A tryptophan on a β-strand, flanked by a histidine and a valine from a neighboring strand, marked the binding site on the target, a NIPSNAP protein from Actinomycetes. The binder was a nanobody. All structures and outcomes here were computed, and none was tested experimentally.

Target: MKFELRTYRASDGKMPALLARFTDHTLAIFARHGMHSVGYWLREDDPSVLVYLLWHEGDPAKNWSDFKVDPDWVAARSASEVDGSLTASIEATFLDPVEALAVGDLPTK

Starting nanobody: QVQLQESGGGLVQAGGSLRLSCAASGSSSRILTMGWYRQAPGKQREFVAISYGSNTFEAGSVKGRFTISRDNAKNTVYLQMNSLEPEDTAVYYCNVLNRQGPYWGQGTQVTVSA

Co-folded model of the target and the binder:
Amino acid sequence: MKFELRTYRASDGKMPALLARFTDHTLAIFARHGMHSVGYWLREDDPSVLVYLLWHEGDPAKNWSDFKVDPDWVAARSASEVDGSLTASIEATFLDPVEALAVGDLPTK
Amino acid sequence: QVQLQESGGGLVQAGGSLRLSCAASGSSSRILTMGWYRQAPGKQREFVAISYGSNTFEAGSVKGRFTISRDNAKNTVYLQMNSLEPEDTAVYYCNVLNRQGPYWGQGTQVTVSA
């Protein structure tokens, strides 16, 4: 079991399209490949940056491999990126939980 | 072991409303997310809505018609479904995530007749 923190920098002007791809396609495709959404945030100081956290069922390398060739994902990526990539950069870091510091839901603003 | 109790499905005419609920019990750790997916016959399961912290997302196809809400004191998530269309006919699955993994409800049939 692994948590994965992902940081996407959207291409200039593309954050709305990137978020729409997540809600309309990516979240469901993630879930069927054992990649479960924990939460999605924009950086307060730079809303061109999306940060999200996944929980991986099974092997993350296999999950990503299977996700990347999923026909629905291939179609969604192709359709959304006819005018260039929606992301300028992607960073990913795997995380282990520190159980003694587990907190509940993030506070509301 | 997390146990999920789903309710609120059924048969409704187009334009009508339903409210689904899903109560989670037995979690040994804090529940991270609660949400709804659906699967129509012959189709892949699709995302409907998710609640985490004070935030919610709904799929574009249901935005403005469906509203997810969560009562953290009862560990219960709701899906208020308004302006239902025949295309909303599906089995709706509650999904709950804690640090031990995802948990899925048994599914609740929603049928929208013309």

Residues were numbered sequentially along each chain, not by an antibody scheme. Each mutant was made from the incumbent, the best nanobody up to that point, and compared with it.

## Mutant 1

L32R replaced a CDR1 leucine lying against target Phe3 and Val38. Y52L replaced a CDR2 tyrosine that covered target Gly39, Tyr40 and Trp41 and hydrogen-bonded to the Tyr40 backbone. The pair ranked worse, with no reliable pose. A charge on a nonpolar patch or the missing ring could have been responsible.

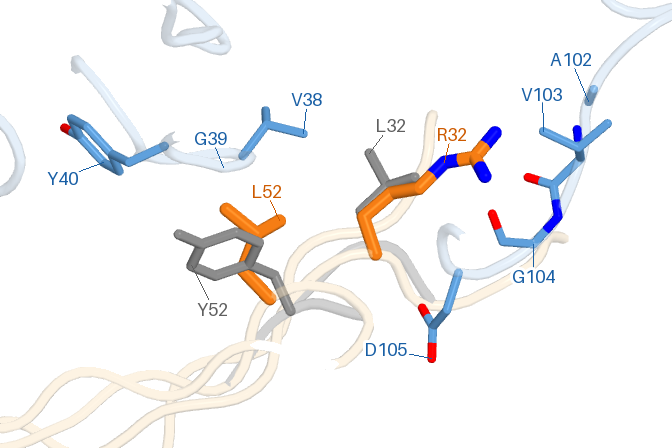
L32R and Y52L overlaid on the incumbent's pose near target Val38 to Tyr40 and Ala102 to Asp105, with old side chains gray, new ones orange and target residues blue. Each close-up shows one of several predicted models, with close polar atoms joined by dashes; the text follows the consensus of the predictions, so the two can differ.

## Mutant 2

T33S removed a methyl group from a CDR1 residue touching target Val38. It was expected to help greatly, and this mutant became the incumbent. Ser33 kept the contact and gained a hydrogen bond to the target's Ser37 backbone, perhaps because the smaller side chain could approach the strand more easily.

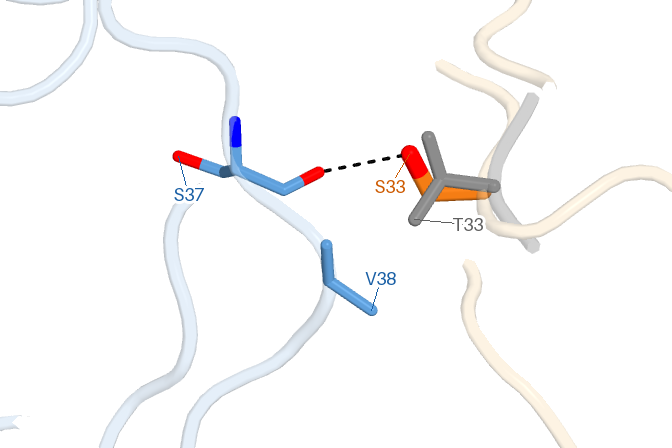
T33S beside target Ser37 and Val38.

## Mutant 3

L32E and S33T altered the CDR1 residues on target Val38, while Y52I and F57I removed CDR2 rings from the target's Val38 to Trp41 stretch and helical Thr23, respectively. The mutant ranked far worse and could not be placed confidently. Reversing T33S probably contributed, though the other substitutions may also have hurt.

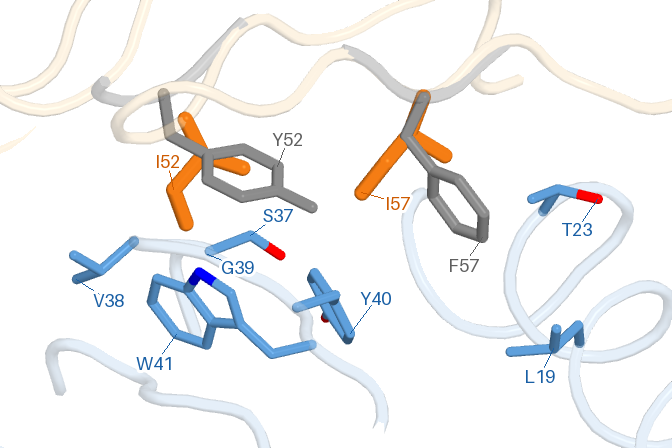
Y52I and F57I on the incumbent's pose, near target Thr23 and Ser37 to Trp41.

## Mutant 4

I50H changed a CDR2 residue resting on target Ser37, and Q100V a CDR3 residue that grazed target Trp55. Together they were computed to be highly unfavorable, leaving the pose uncertain. A polar ring may have fitted poorly in the isoleucine's place, but it was not tested alone.

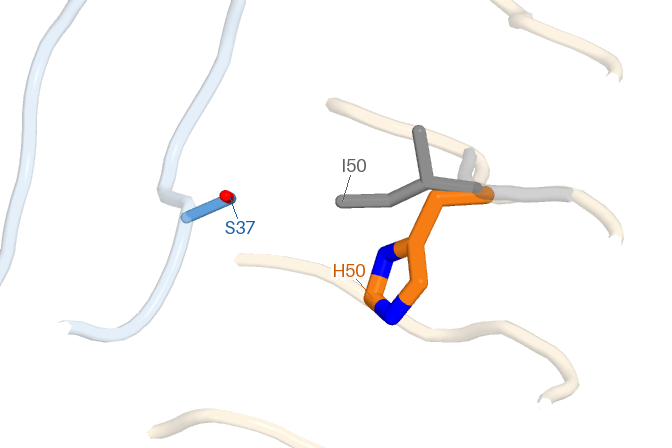
I50H on the incumbent's pose, beside target Ser37.

## Mutant 5

S29R enlarged a CDR1 residue just within reach of target Asp105, and Y52H replaced the tyrosine lying along the target strand. A much weaker binder was expected, and no dependable complex emerged. Histidine, smaller and more polar, may have covered the strand poorly.

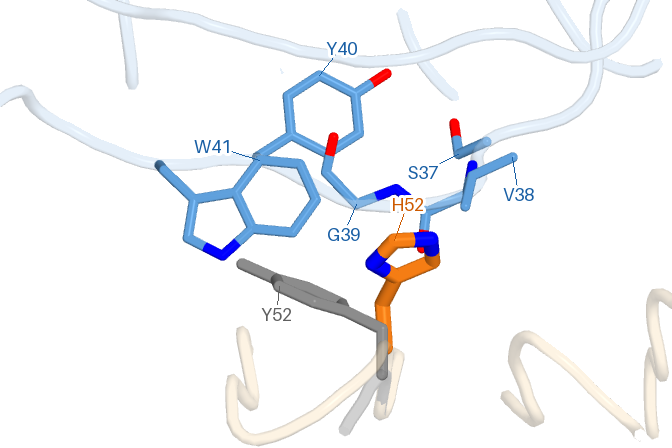
Y52H on the incumbent's pose, over target Ser37 to Trp41.

## Mutant 6

L97V and P102D changed CDR3 residues that both pressed on target His36 and Trp55, with Leu97 also reaching Val38. E58R and Q100H affected marginal contacts with target Thr23 and Trp55, respectively. The set was expected to hurt badly, and its placement was unresolved. Shortening the leucine and adding a charge beside it plausibly disrupted nonpolar packing.

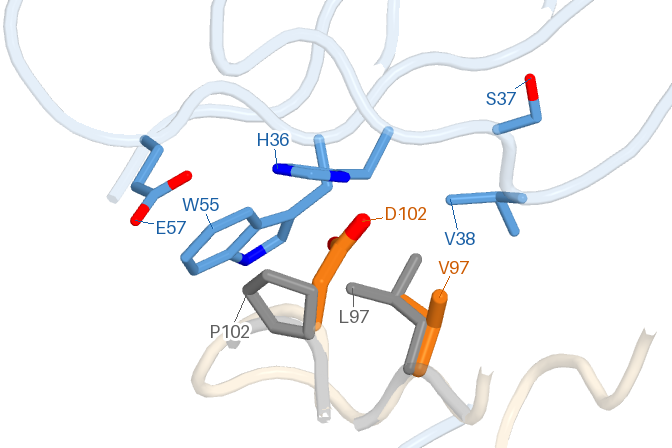
L97V and P102D on the incumbent's pose, near target His36, Val38 and Trp55.

## Mutant 7

L97V was combined with P102Y at the target's His36 and Trp55, G101S at the fringe of Trp55, and R30Y, whose CDR1 arginine lay on target Val103, Gly104 and Thr108. This ranked far worse, without a credible pose. Losing both glycine and proline may have reshaped CDR3, although no single cause was isolated.

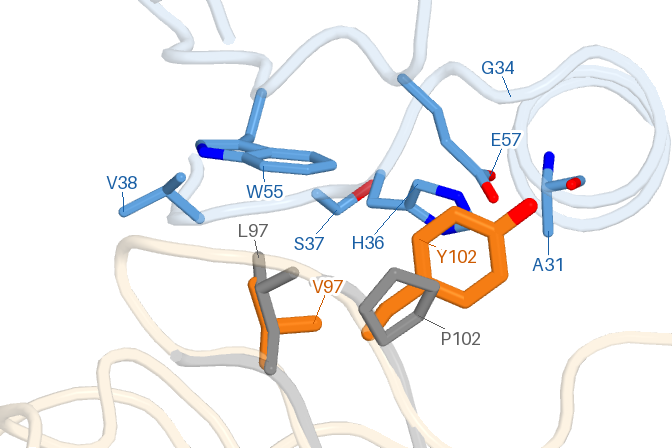
P102Y and L97V on the incumbent's pose, near target His36, Val38 and Trp55.

## Mutant 8

In CDR2, S54E changed a residue with no persistent target contact, and F57L the phenylalanine on target Thr23. The mutant was expected to be a stronger binder and became the incumbent. Leu57 now met target Tyr40, while Glu54 still made no stable contact. Better packing by leucine was plausible, but the two effects were not separated.

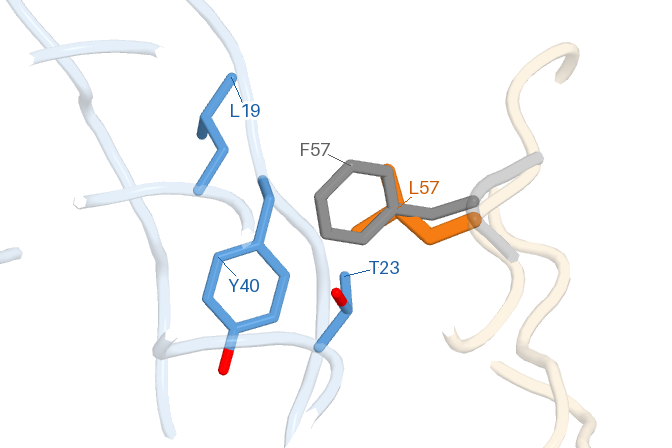
F57L among target Leu19, Thr23 and Tyr40.

## Mutant 9

Y52F removed the hydroxyl from the ring bonded to the target's Tyr40 backbone. R99I replaced a CDR3 arginine that touched target Met1 and hydrogen-bonded to Trp55 through the backbone. The ranking was essentially unchanged, and the incumbent stayed. Phe52 still covered target Gly39 to Trp41 without the hydrogen bond, and Ile99 met target Phe3 while keeping its backbone bond. Those retained contacts apparently sufficed.

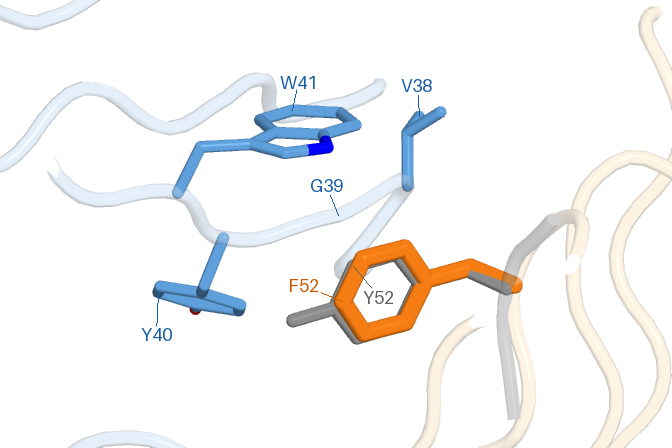
Y52F over target Val38 to Trp41.

## Mutant 10

Y52F was next paired with E58Y, at a CDR2 position that skimmed target Thr23. The computed effect was neutral, so neither was kept. Phe52 spanned target Val38 to Trp41, Tyr58 remained peripheral, and binder Arg99 lost touch with target Met1. The hydroxyl at position 52 again seemed dispensable.

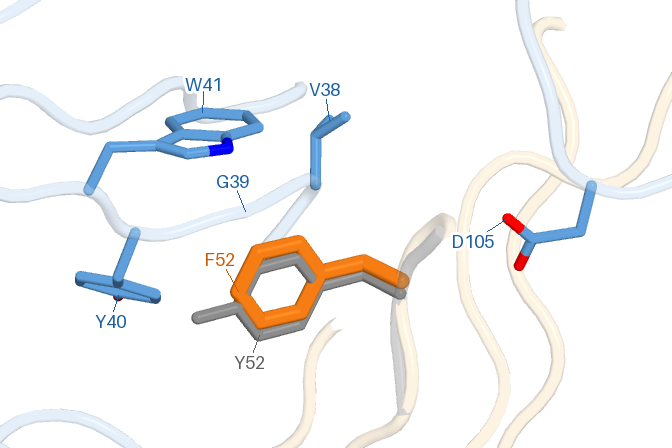
Y52F with target Val38 to Trp41 and Asp105.

## Mutant 11

Y52L took the ring off the target strand, alongside N55I, N98Q and Q100G. Binder Asn55 had only brushed target Trp41, and Asn98 and Gln100 target Trp55. The combination was computed to be strongly unfavorable, with an uncertain pose. Position 52, the only substantial contact altered, was the likeliest cause.

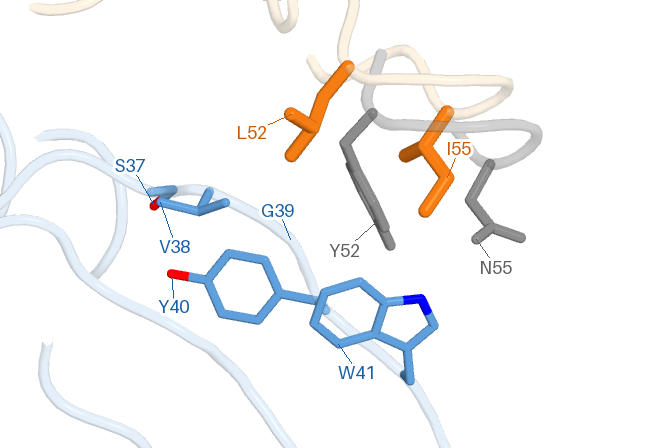
Y52L and N55I near target Ser37 to Trp41.

## Mutant 12

R99I alone replaced the arginine beside target Met1 and Trp55. It was expected neither to help nor to hurt and was not adopted. Ile99 traded target Met1 for Phe3 and Glu99 and preserved the backbone bond to Trp55, suggesting that the positive charge added little.

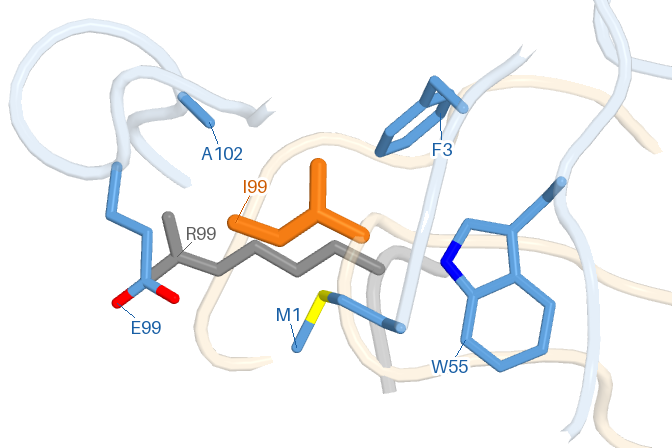
R99I among target Met1, Phe3, Trp55, Glu99 and Ala102.

## Mutant 13

Y52L alone replaced the tyrosine spanning target Val38 to Trp41. It ranked far worse, and no trustworthy pose remained. Since phenylalanine had been tolerated, hydrophobicity alone seemed insufficient. A broad, flat ring probably suited the surface around Gly39, which has no side chain to cover the strand.

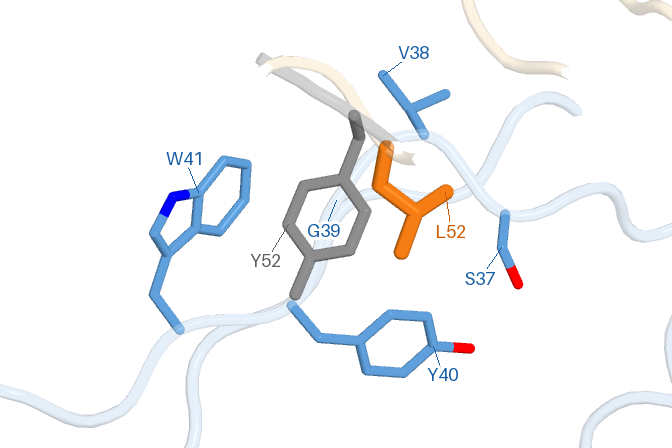
Y52L over target Ser37 to Trp41.

## Mutant 14

I50L changed the residue on target Ser37, and N98T one at the edge of target Trp55. They were joined by Y52F on the strand and R99I beside target Met1. The set was computed to be favorable and became the incumbent. Leu50 reached target Tyr40, Phe52 held Gly39 to Trp41, Ile99 met Phe3 and Pro97, and Thr98 stayed marginal. Because Y52F with R99I had been neutral, the gain probably involved I50L or N98T, with Leu50's new packing the more visible explanation.

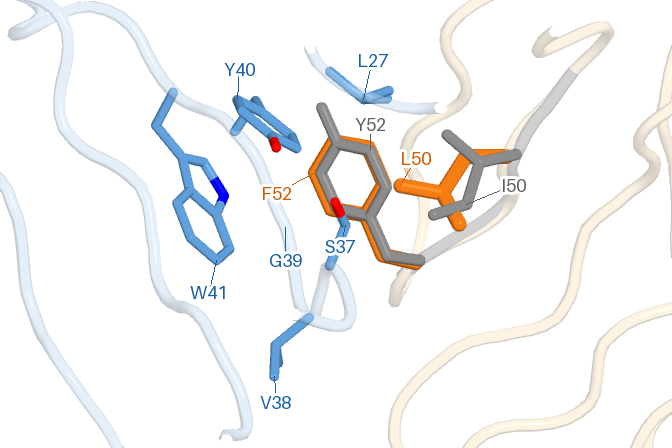
Y52F and I50L near target Leu27 and Ser37 to Trp41.

## Mutant 15

R30D replaced an arginine now touching target Ala102 and Leu106 and bonded to the Ala102 backbone. L57E changed the leucine on target Thr23 and Tyr40, while L97V and P102I altered the pair on target His36 and Trp55. This was expected to be a far weaker binder, and its pose was undetermined. Acidic side chains may have suited these largely nonpolar contacts poorly, and CDR3 packing may also have suffered.

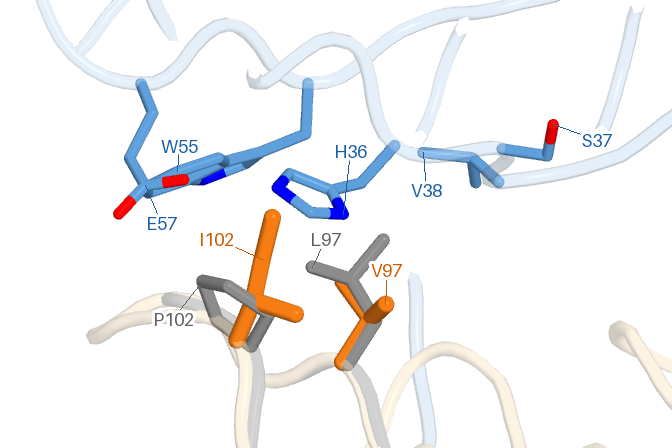
L97V and P102I on the incumbent's pose, near target His36, Trp55 and Glu57.

## Mutant 16

I99N replaced the isoleucine that touched target Phe3 and Pro97 and bonded through the backbone to Trp55. It ranked about level with the incumbent, which was retained. Asn99 only grazed target Met1 and Trp55, so even the backbone bond appeared nonessential.

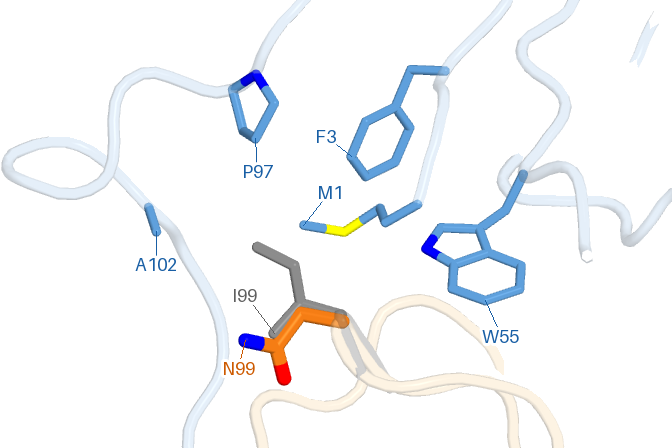
I99N among target Met1, Phe3, Trp55, Pro97 and Ala102.

## Mutant 17

F52T removed the ring over target Gly39 to Trp41, and P102S the proline against target His36, Trp55 and Glu57. The pair was expected to hurt severely and gave no convincing pose. Small polar residues probably left both patches poorly covered, consistent with earlier losses of the ring.

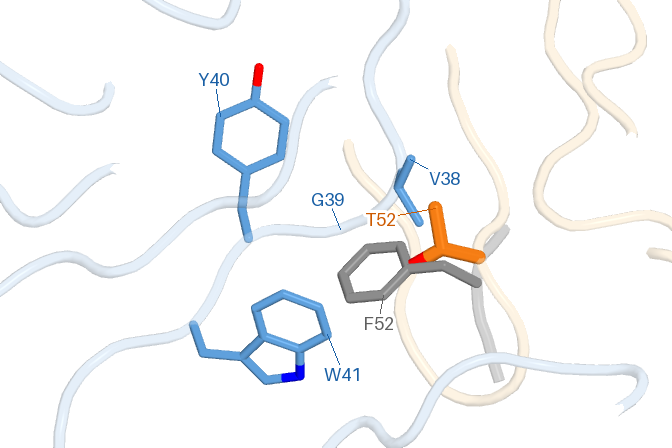
F52T over target Val38 to Trp41.

## What the predictions favored

Mutant 14 was the best overall, ranking far better than the start with a confidently predicted interface. It carried T33S, I50L, Y52F, S54E, F57L, N98T and R99I.

Final nanobody: QVQLQESGGGLVQAGGSLRLSCAASGSSSRILSMGWYRQAPGKQREFVALSFGENTLEAGSVKGRFTISRDNAKNTVYLQMNSLEPEDTAVYYCNVLTIQGPYWGQGTQVTVSA

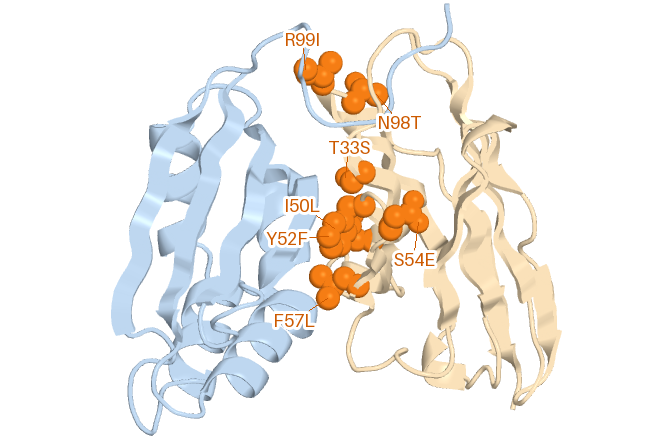
The final complex, with the target pale blue, the nanobody pale orange and side chains differing from the start as orange spheres.

The predictions favored close, mostly nonpolar coverage of the target from His36 to Trp41. The clearest preferences were serine at binder position 33, bonded to the target's Ser37 backbone, and tyrosine or phenylalanine at 52. Leucines at 50 and 57 met target Tyr40, though each arrived with other substitutions. Position 99 accepted arginine, isoleucine or asparagine.

Binder Leu32 on target Phe3 and Val38, Leu97 and Pro102 on target His36 and Trp55, and Arg30 on the target's C-terminal loop seemed worth preserving, although they were changed only in combinations. Framework Tyr37, Phe47, Gly60 and Trp104 contacted the target helix from Thr23 to Ala31 and were never varied. The predictions argued against threonine at 33 and loss of the six-membered ring at 52 and, less firmly, against charges on the nonpolar contacts or a shorter side chain at 97.